Client: The target is a DUF4926 domain-containing protein from Chitinophagales.

Target sequence: MYLYYSLPNMIKALERVYLLEDLTGTAFVKGDVGTVVAVYPNQKGYEVEFFALDGTSLGVETVLAHQVQSANGIKKVLHIDIAA

Starting nanobody: QVQLVESGGGLVQAGGSLRLSCGASGTTEGFEFFGWYRQASGKQRELVASILLDGITNYADSVKGRFTISRDNAKNTVYLQMNSLKPEDTAVYYCKATNITDDTVTDYWGQGTQVTVSS

Predicted structure:
Amino acid sequence: MYLYYSLPNMIKALERVYLLEDLTGTAFVKGDVGTVVAVYPNQKGYEVEFFALDGTSLGVETVLAHQVQSANGIKKVLHIDIAA
Amino acid sequence: QVQLVESGGGLVQAGGSLRLSCGASGTTEGFEFFGWYRQASGKQRELVASILLDGITNYADSVKGRFTISRDNAKNTVYLQMNSLKPEDTAVYYCKATNITDDTVTDYWGQGTQVTVSS
Repeated sequence: MYLYYSLPNMIKALERVYLLEDLTGTAFVKGDVGTVVAVYPNQKGYEVEFFALDGTSLGVETVLAHQVQSANGIKKVLHIDIAA
Repeated sequence: QVQLVESGGGLVQAGGSLRLSCGASGTTEGFEFFGWYRQASGKQRELVASILLDGITNYADSVKGRFTISRDNAKNTVYLQMNSLKPEDTAVYYCKATNITDDTVTDYWGQGTQVTVSS
């Protein structure tokens, strides 16, 4: 009964996410990792801050929900079935 | 034409306070997101504080406990109360208002207001 627990895969503020596609009009591309700094109503989008490897902020961009995925969820998968 | 106008900046001594305001005109529609950003000379623009339509706030670590963001939805206005100001808070402060409608992001930015904190 999924309806009585919690919303599945909710992305929260301060959570790490990665881009599923390039952000048109920016320097950010698929796979870039950022930190959520704001969550729009109904999880339809986020404000995401991106960082260089040295920790320098590269800026904040507004992303749509379908453009990102939680990096924490992927990091917690302990078993990955590799299919050909 | 939506316009955001910041006000309340100025020169203040360290330890002092300022209250910034940003009013949105040219629309009757509210905004899902207001944010205050700042840009010091030679640095990138950074998020200082944000507030959602439902009142949820976020703050940069450097301003937590000193700055408070609030909004008046009836006036389409966002505020930043800045207390215990430090010289490192010196920057141009910008407000941003954002809506997401039908998978379309619409951003508006103010033109900025200077805050200068003297030691």

Consultant: Every structure and binding outcome here is a prediction from modeled complexes, not a measurement.

Client: Numbering sequentially along each chain, the first nanobody mutant is E32D+K96R+D103E. E32 touches target P41 and forms a salt bridge with K44. K96 pairs with target E47 and hydrogen-bonds to T62, while D103 grazes L64 and H66.

Consultant: Predicted affinity is lower, and no reliable binding geometry emerges. All charges are preserved, so side-chain length or shape may matter, but no single substitution can be blamed.

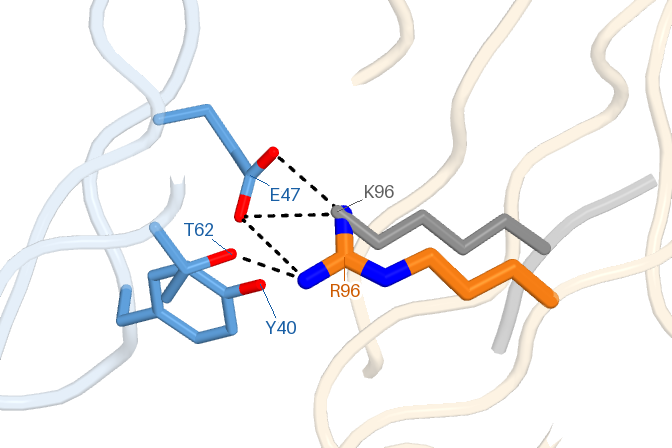
K96R near target Y40, E47 and T62, with the old side chain gray, the new one orange and target residues blue. Dashes in these pictures mark polar contacts in a single prediction; the description keeps to bonds found in a majority of the models.

Client: What about F33L+I100F+D103N? F33 in CDR1 lies against target A38, Y40 and E47. I100 in CDR3 contacts target Y40, K44, G45 and L64, with a backbone hydrogen bond to K44.

Consultant: This is expected to be a far weaker binder. Its placement is uncertain, so crowding by the ring at 100 is only a guess.

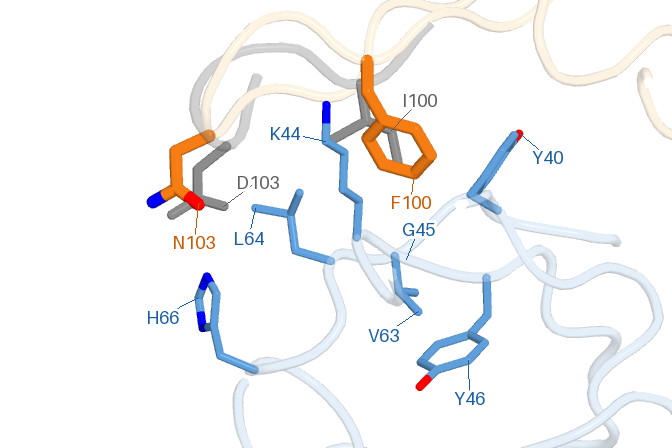
I100F and D103N near target Y40, K44, L64 and H66.

Client: And S50F+I100V+D103Y, where S50 in CDR2 just reaches target V37 and A38?

Consultant: The calculation disfavors it, again without a dependable complex. The added rings may fit poorly, or valine may be too short. The starting design stays.

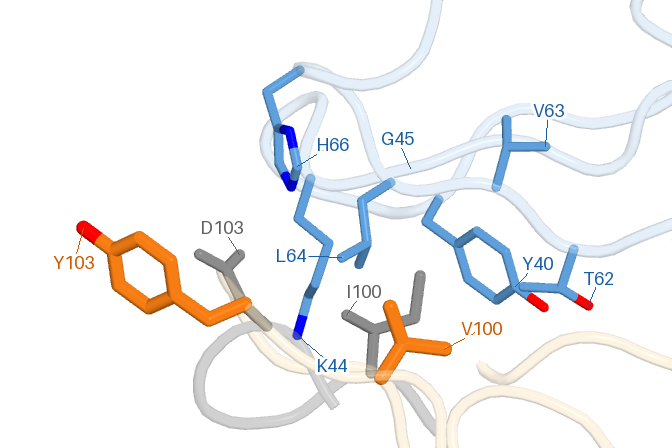
I100V and D103Y near target Y40, K44, L64 and H66.

Client: Next is E32D+F33S+N58I. Besides the two CDR1 positions, it changes N58, which hydrogen-bonds to the backbone of target V37.

Consultant: It is predicted to bind more tightly and becomes the current lead. The nanobody repositions: D32 keeps the K44 salt bridge, both D32 and S33 touch target Y40, and S33 hydrogen-bonds to it. I58 covers target V37, A38 and E47. Binder L52 gains A38 and Y40, and binder L47 moves from V37 to V60, while the K96 salt bridge and binder Q44's contact with target L58 disappear. New nonpolar packing plausibly outweighs those losses, though the three substitutions share the credit.

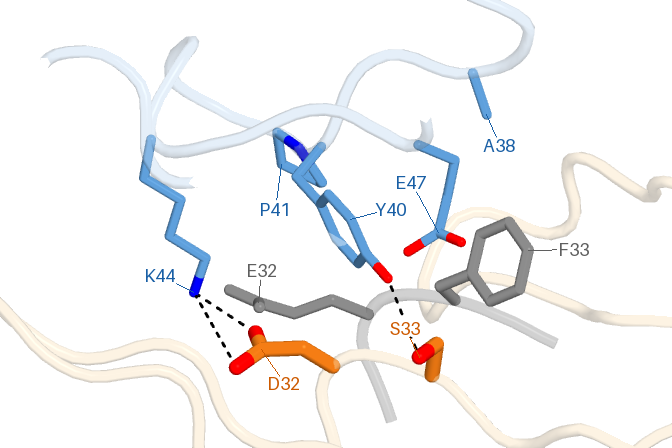
E32D and F33S near target A38, Y40, P41, K44 and E47.

Client: How does K96Y+V105M fare? K96 now only brushes target T62, and V105 rests on T62 and L64.

Consultant: That pair is expected to hurt. M105 adds target V63, binder D103 hydrogen-bonds to H66, and I100 trades T62 for L64. However, S33 loses its hydrogen bond to Y40, and L52 loses A38. Bulkier side chains may unseat the other loops.

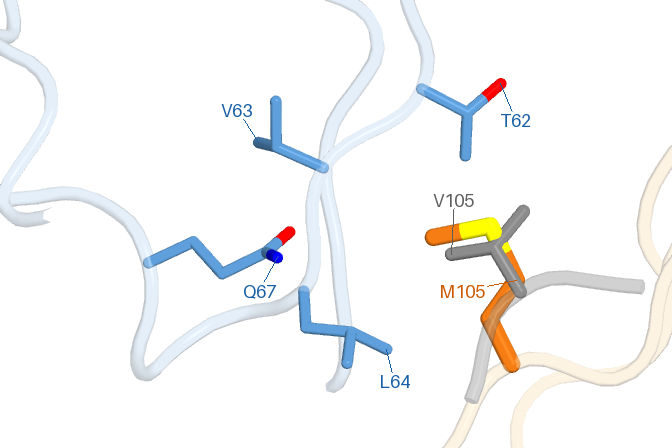
V105M beside target T62, V63, L64 and Q67.

Client: Consider L52F+D54E+I56F, all in CDR2. L52 meets target A38 and Y40, D54 skims P41, and I56 skims A38 and V39.

Consultant: Predicted affinity is much lower, with no trustworthy arrangement of the two proteins. Perhaps this loop lacks room for two added rings.

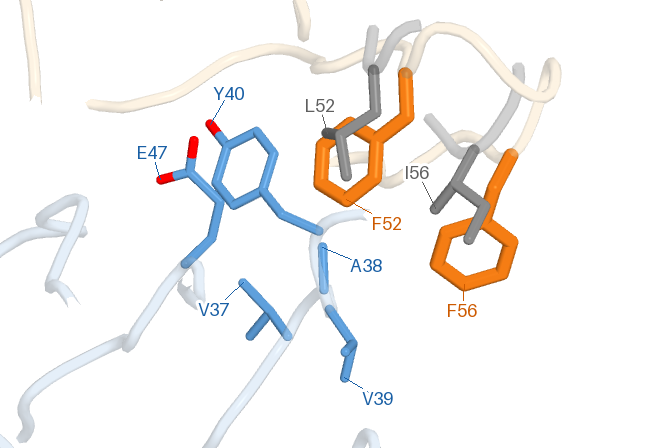
L52F and I56F near target V37, A38, V39 and Y40.

Client: What of L53I+D103E? L53 has no consistent target contact, and D103 lies at the fringe of L64 and H66.

Consultant: The calculation favors it, making it the current lead. I53 now rests against target P41, while E103 stays peripheral. Isoleucine branches closer to the backbone and may meet the proline ring better, though its effect isn't isolated.

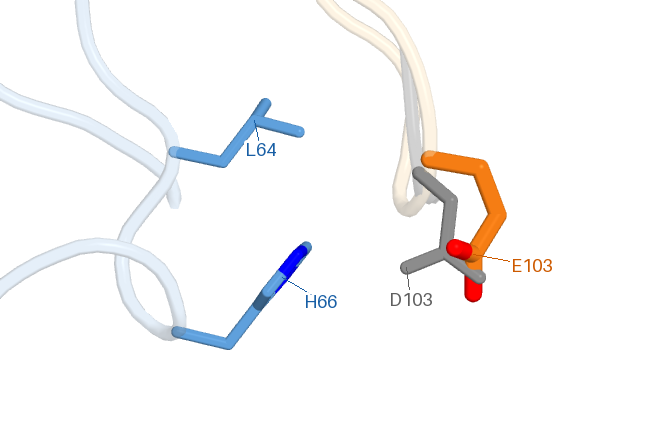
D103E beside target L64 and H66.

Client: Then I100E+E103F, with I100 sitting against target Y40, K44 and T62?

Consultant: It is predicted to bind far more weakly, and no credible complex forms. Despite the nearby lysine, glutamate may be costly to bury where a hydrocarbon sat. F103 could also contribute.

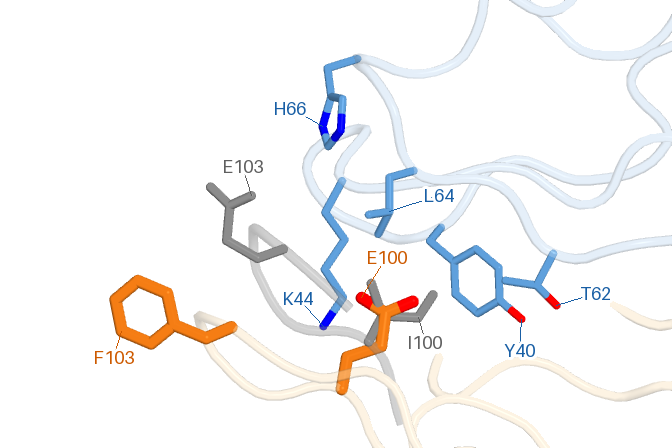
I100E and E103F laid onto the earlier design's pose, near target Y40, K44, T62, L64 and H66.

Client: How about L52I+T101W? L52 contacts target A38 and Y40, and T101 lightly touches L64.

Consultant: Expect a much weaker binder. In a shifted complex, I52 lies on target V37, A38 and E47, and W101 finds no stable partner. Binder Y37 hydrogen-bonds to the target's V60 backbone, but S33 loses Y40 and L47 loses V60. Leaving the earlier seating probably costs more than the new contacts repay.

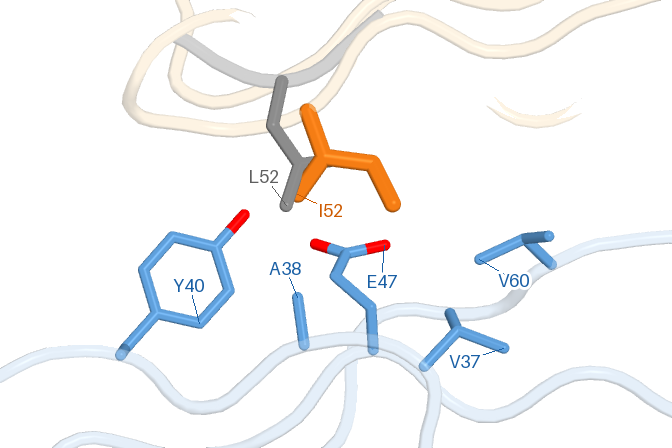
L52I with the old binder laid onto the new pose, near target V37, A38, Y40, E47 and V60.

Client: And L52I in another pairing, D32E+L52I? D32 touches target Y40 and pairs with K44.

Consultant: Predicted affinity is lower. The salt bridge survives and I52 retains A38 and Y40, but binder D54 loses P41 and I58 loses A38. Even conservative changes in length or branching seem able to disturb neighboring residues.

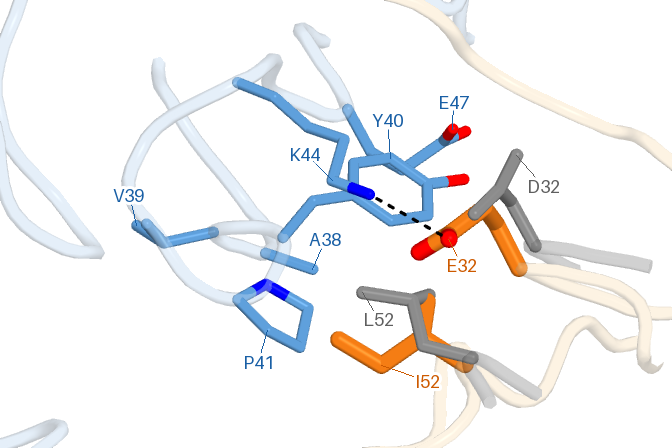
L52I and D32E near target A38, Y40, P41 and K44.

Client: Next, D32S+S33G+I100L. These replace the acid paired with target K44, the serine bonded to Y40, and the isoleucine against Y40, K44 and T62.

Consultant: This is strongly disfavored by the calculation. L100 adds target G45 and L64, but S32 forms no salt bridge and G33 hardly reaches Y40. Losing both polar links is the likely cost.

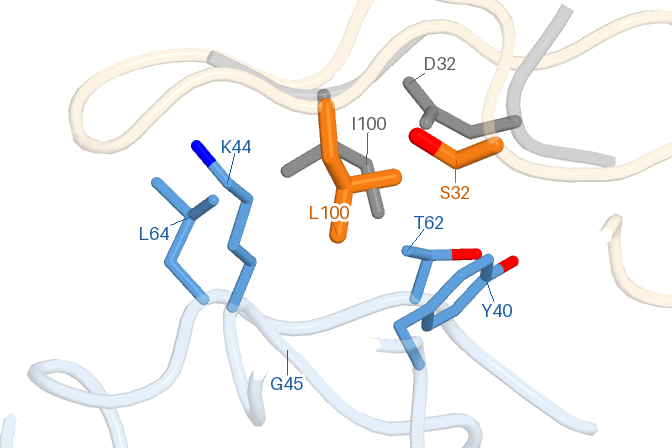
I100L and D32S near target Y40, K44, G45, T62 and L64.

Client: What about S33G+I100L+T104E, which retains D32? T104 has only glancing contact with target L64.

Consultant: It is expected to hurt, though less severely. L100 gains L64, E104 remains marginal, and G33 again lacks the Y40 hydrogen bond. The milder loss is consistent with the D32 salt bridge mattering, although T104E differs too.

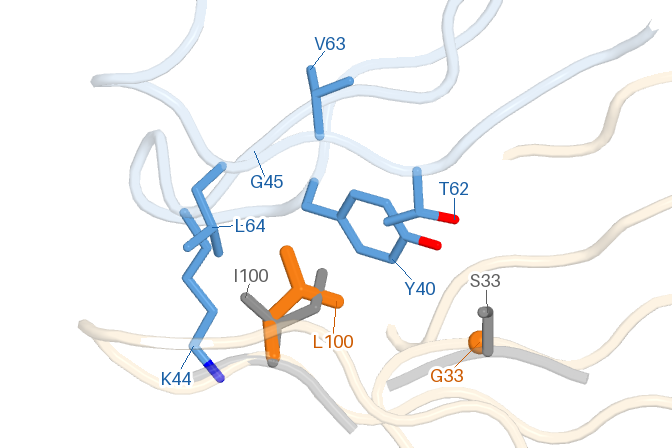
I100L and S33G near target Y40, K44, T62 and L64.

Client: And I56V+I100L+T104E, where I56 grazes target A38 and V39?

Consultant: That is expected to be a stronger binder, and it becomes the current lead. L100 keeps Y40, K44 and T62 and adds L64, plausibly filling the site better. V56 and E104 make only faint contact. The previous mutant shares both CDR3 substitutions, which suggests S33G was the liability there, though I56V may also help here.

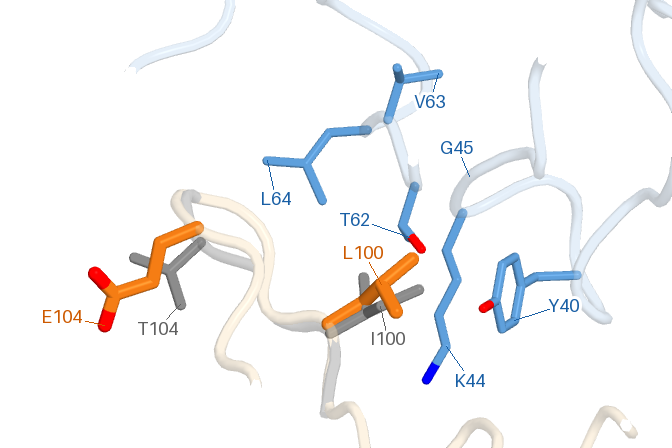
I100L and T104E near target Y40, K44, T62 and L64.

Client: What happens with G30A+F34M+T106V? None of these residues consistently touches the target.

Consultant: Predicted affinity is about the same, so the current lead stays. The replacements also make no lasting contact, and L100's added touch on target G45 brings no evident benefit.

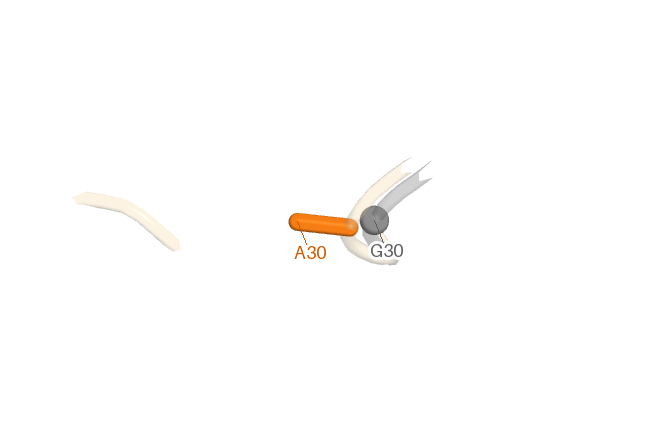
G30A, with no target residue close enough to be drawn.

Client: How about D32T+S33G+T101V? D32 and S33 hold target K44 and Y40, while T101 skims L64.

Consultant: Binding is predicted to be far weaker. T32 hydrogen-bonds to Y40 but cannot supply the salt bridge, and G33 and V101 have no stable contacts. The nanobody slides toward target L58 and G59, with L52 losing A38 and Y40. This again suggests that D32 and S33 hold it in position.

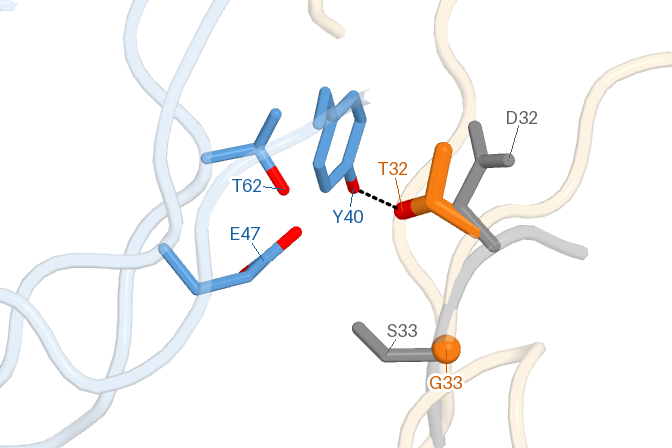
D32T and S33G with the old binder laid onto the new pose, near target Y40, E47 and T62.

Client: And just F34M+T106V, both away from the target?

Consultant: The calculation shows essentially no change. L100 again reaches target G45, but neither new side chain joins the interface.

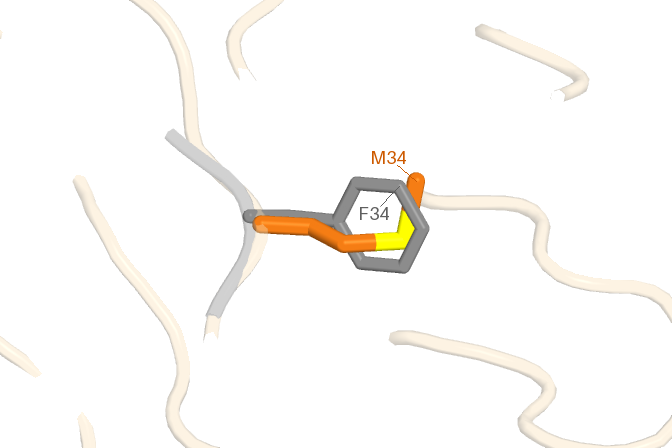
F34M, with no target residue near enough to show.

Client: What about G30A+T106V, also at positions without regular contact?

Consultant: It is expected neither to help nor to hurt, probably because both stay clear of the target. The current lead is unchanged.

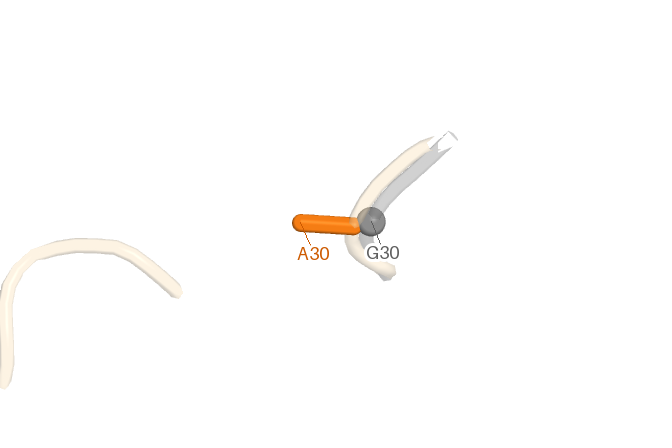
G30A, with no target residue within drawing range.

Client: Which design comes out on top?

Consultant: The one carrying E32D+F33S+L53I+I56V+N58I+I100L+D103E+T104E. It is predicted to bind far more tightly than the starting nanobody, with moderate confidence in the modeled interface.

Final sequence: QVQLVESGGGLVQAGGSLRLSCGASGTTEGFDSFGWYRQASGKQRELVASILIDGVTIYADSVKGRFTISRDNAKNTVYLQMNSLKPEDTAVYYCKATNLTDEEVTDYWGQGTQVTVSS

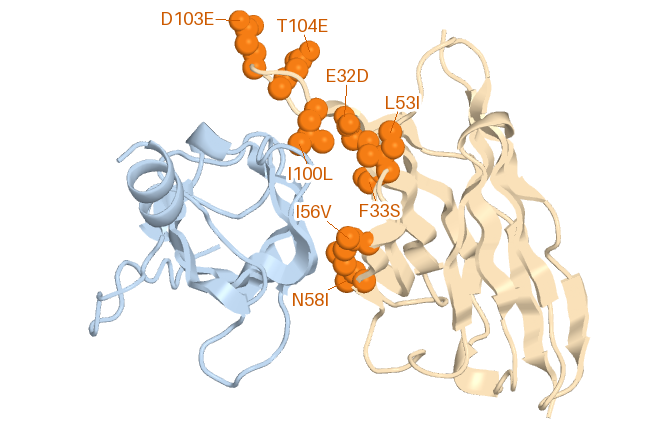
The whole final complex, with the target pale blue, the binder pale orange and side chains that differ from the start as orange spheres.

Client: So what does this target want from a binder?

Consultant: The predictions favor small polar residues facing target Y40 and K44: aspartate at binder position 32 for the salt bridge, and serine at 33 for the hydrogen bond. Around them, they favor medium-sized aliphatic side chains. Binder L52 covers target A38 and Y40, I53 joins D54 against P41, I58 covers V37, A38 and E47, and L47 meets V60. In CDR3, L100 spans target Y40, K44, T62 and L64, with V105 alongside on T62 and L64.

The calculation disfavors mutants that remove the acid at 32, put glycine at 33, replace L52, place a charge at 100, or add aromatic rings to CDR2 or CDR3. Those substitutions all come in combinations, so their individual costs are uncertain. The changes tried at 30, 34 and 106, outside the interface, leave predicted affinity about where it is.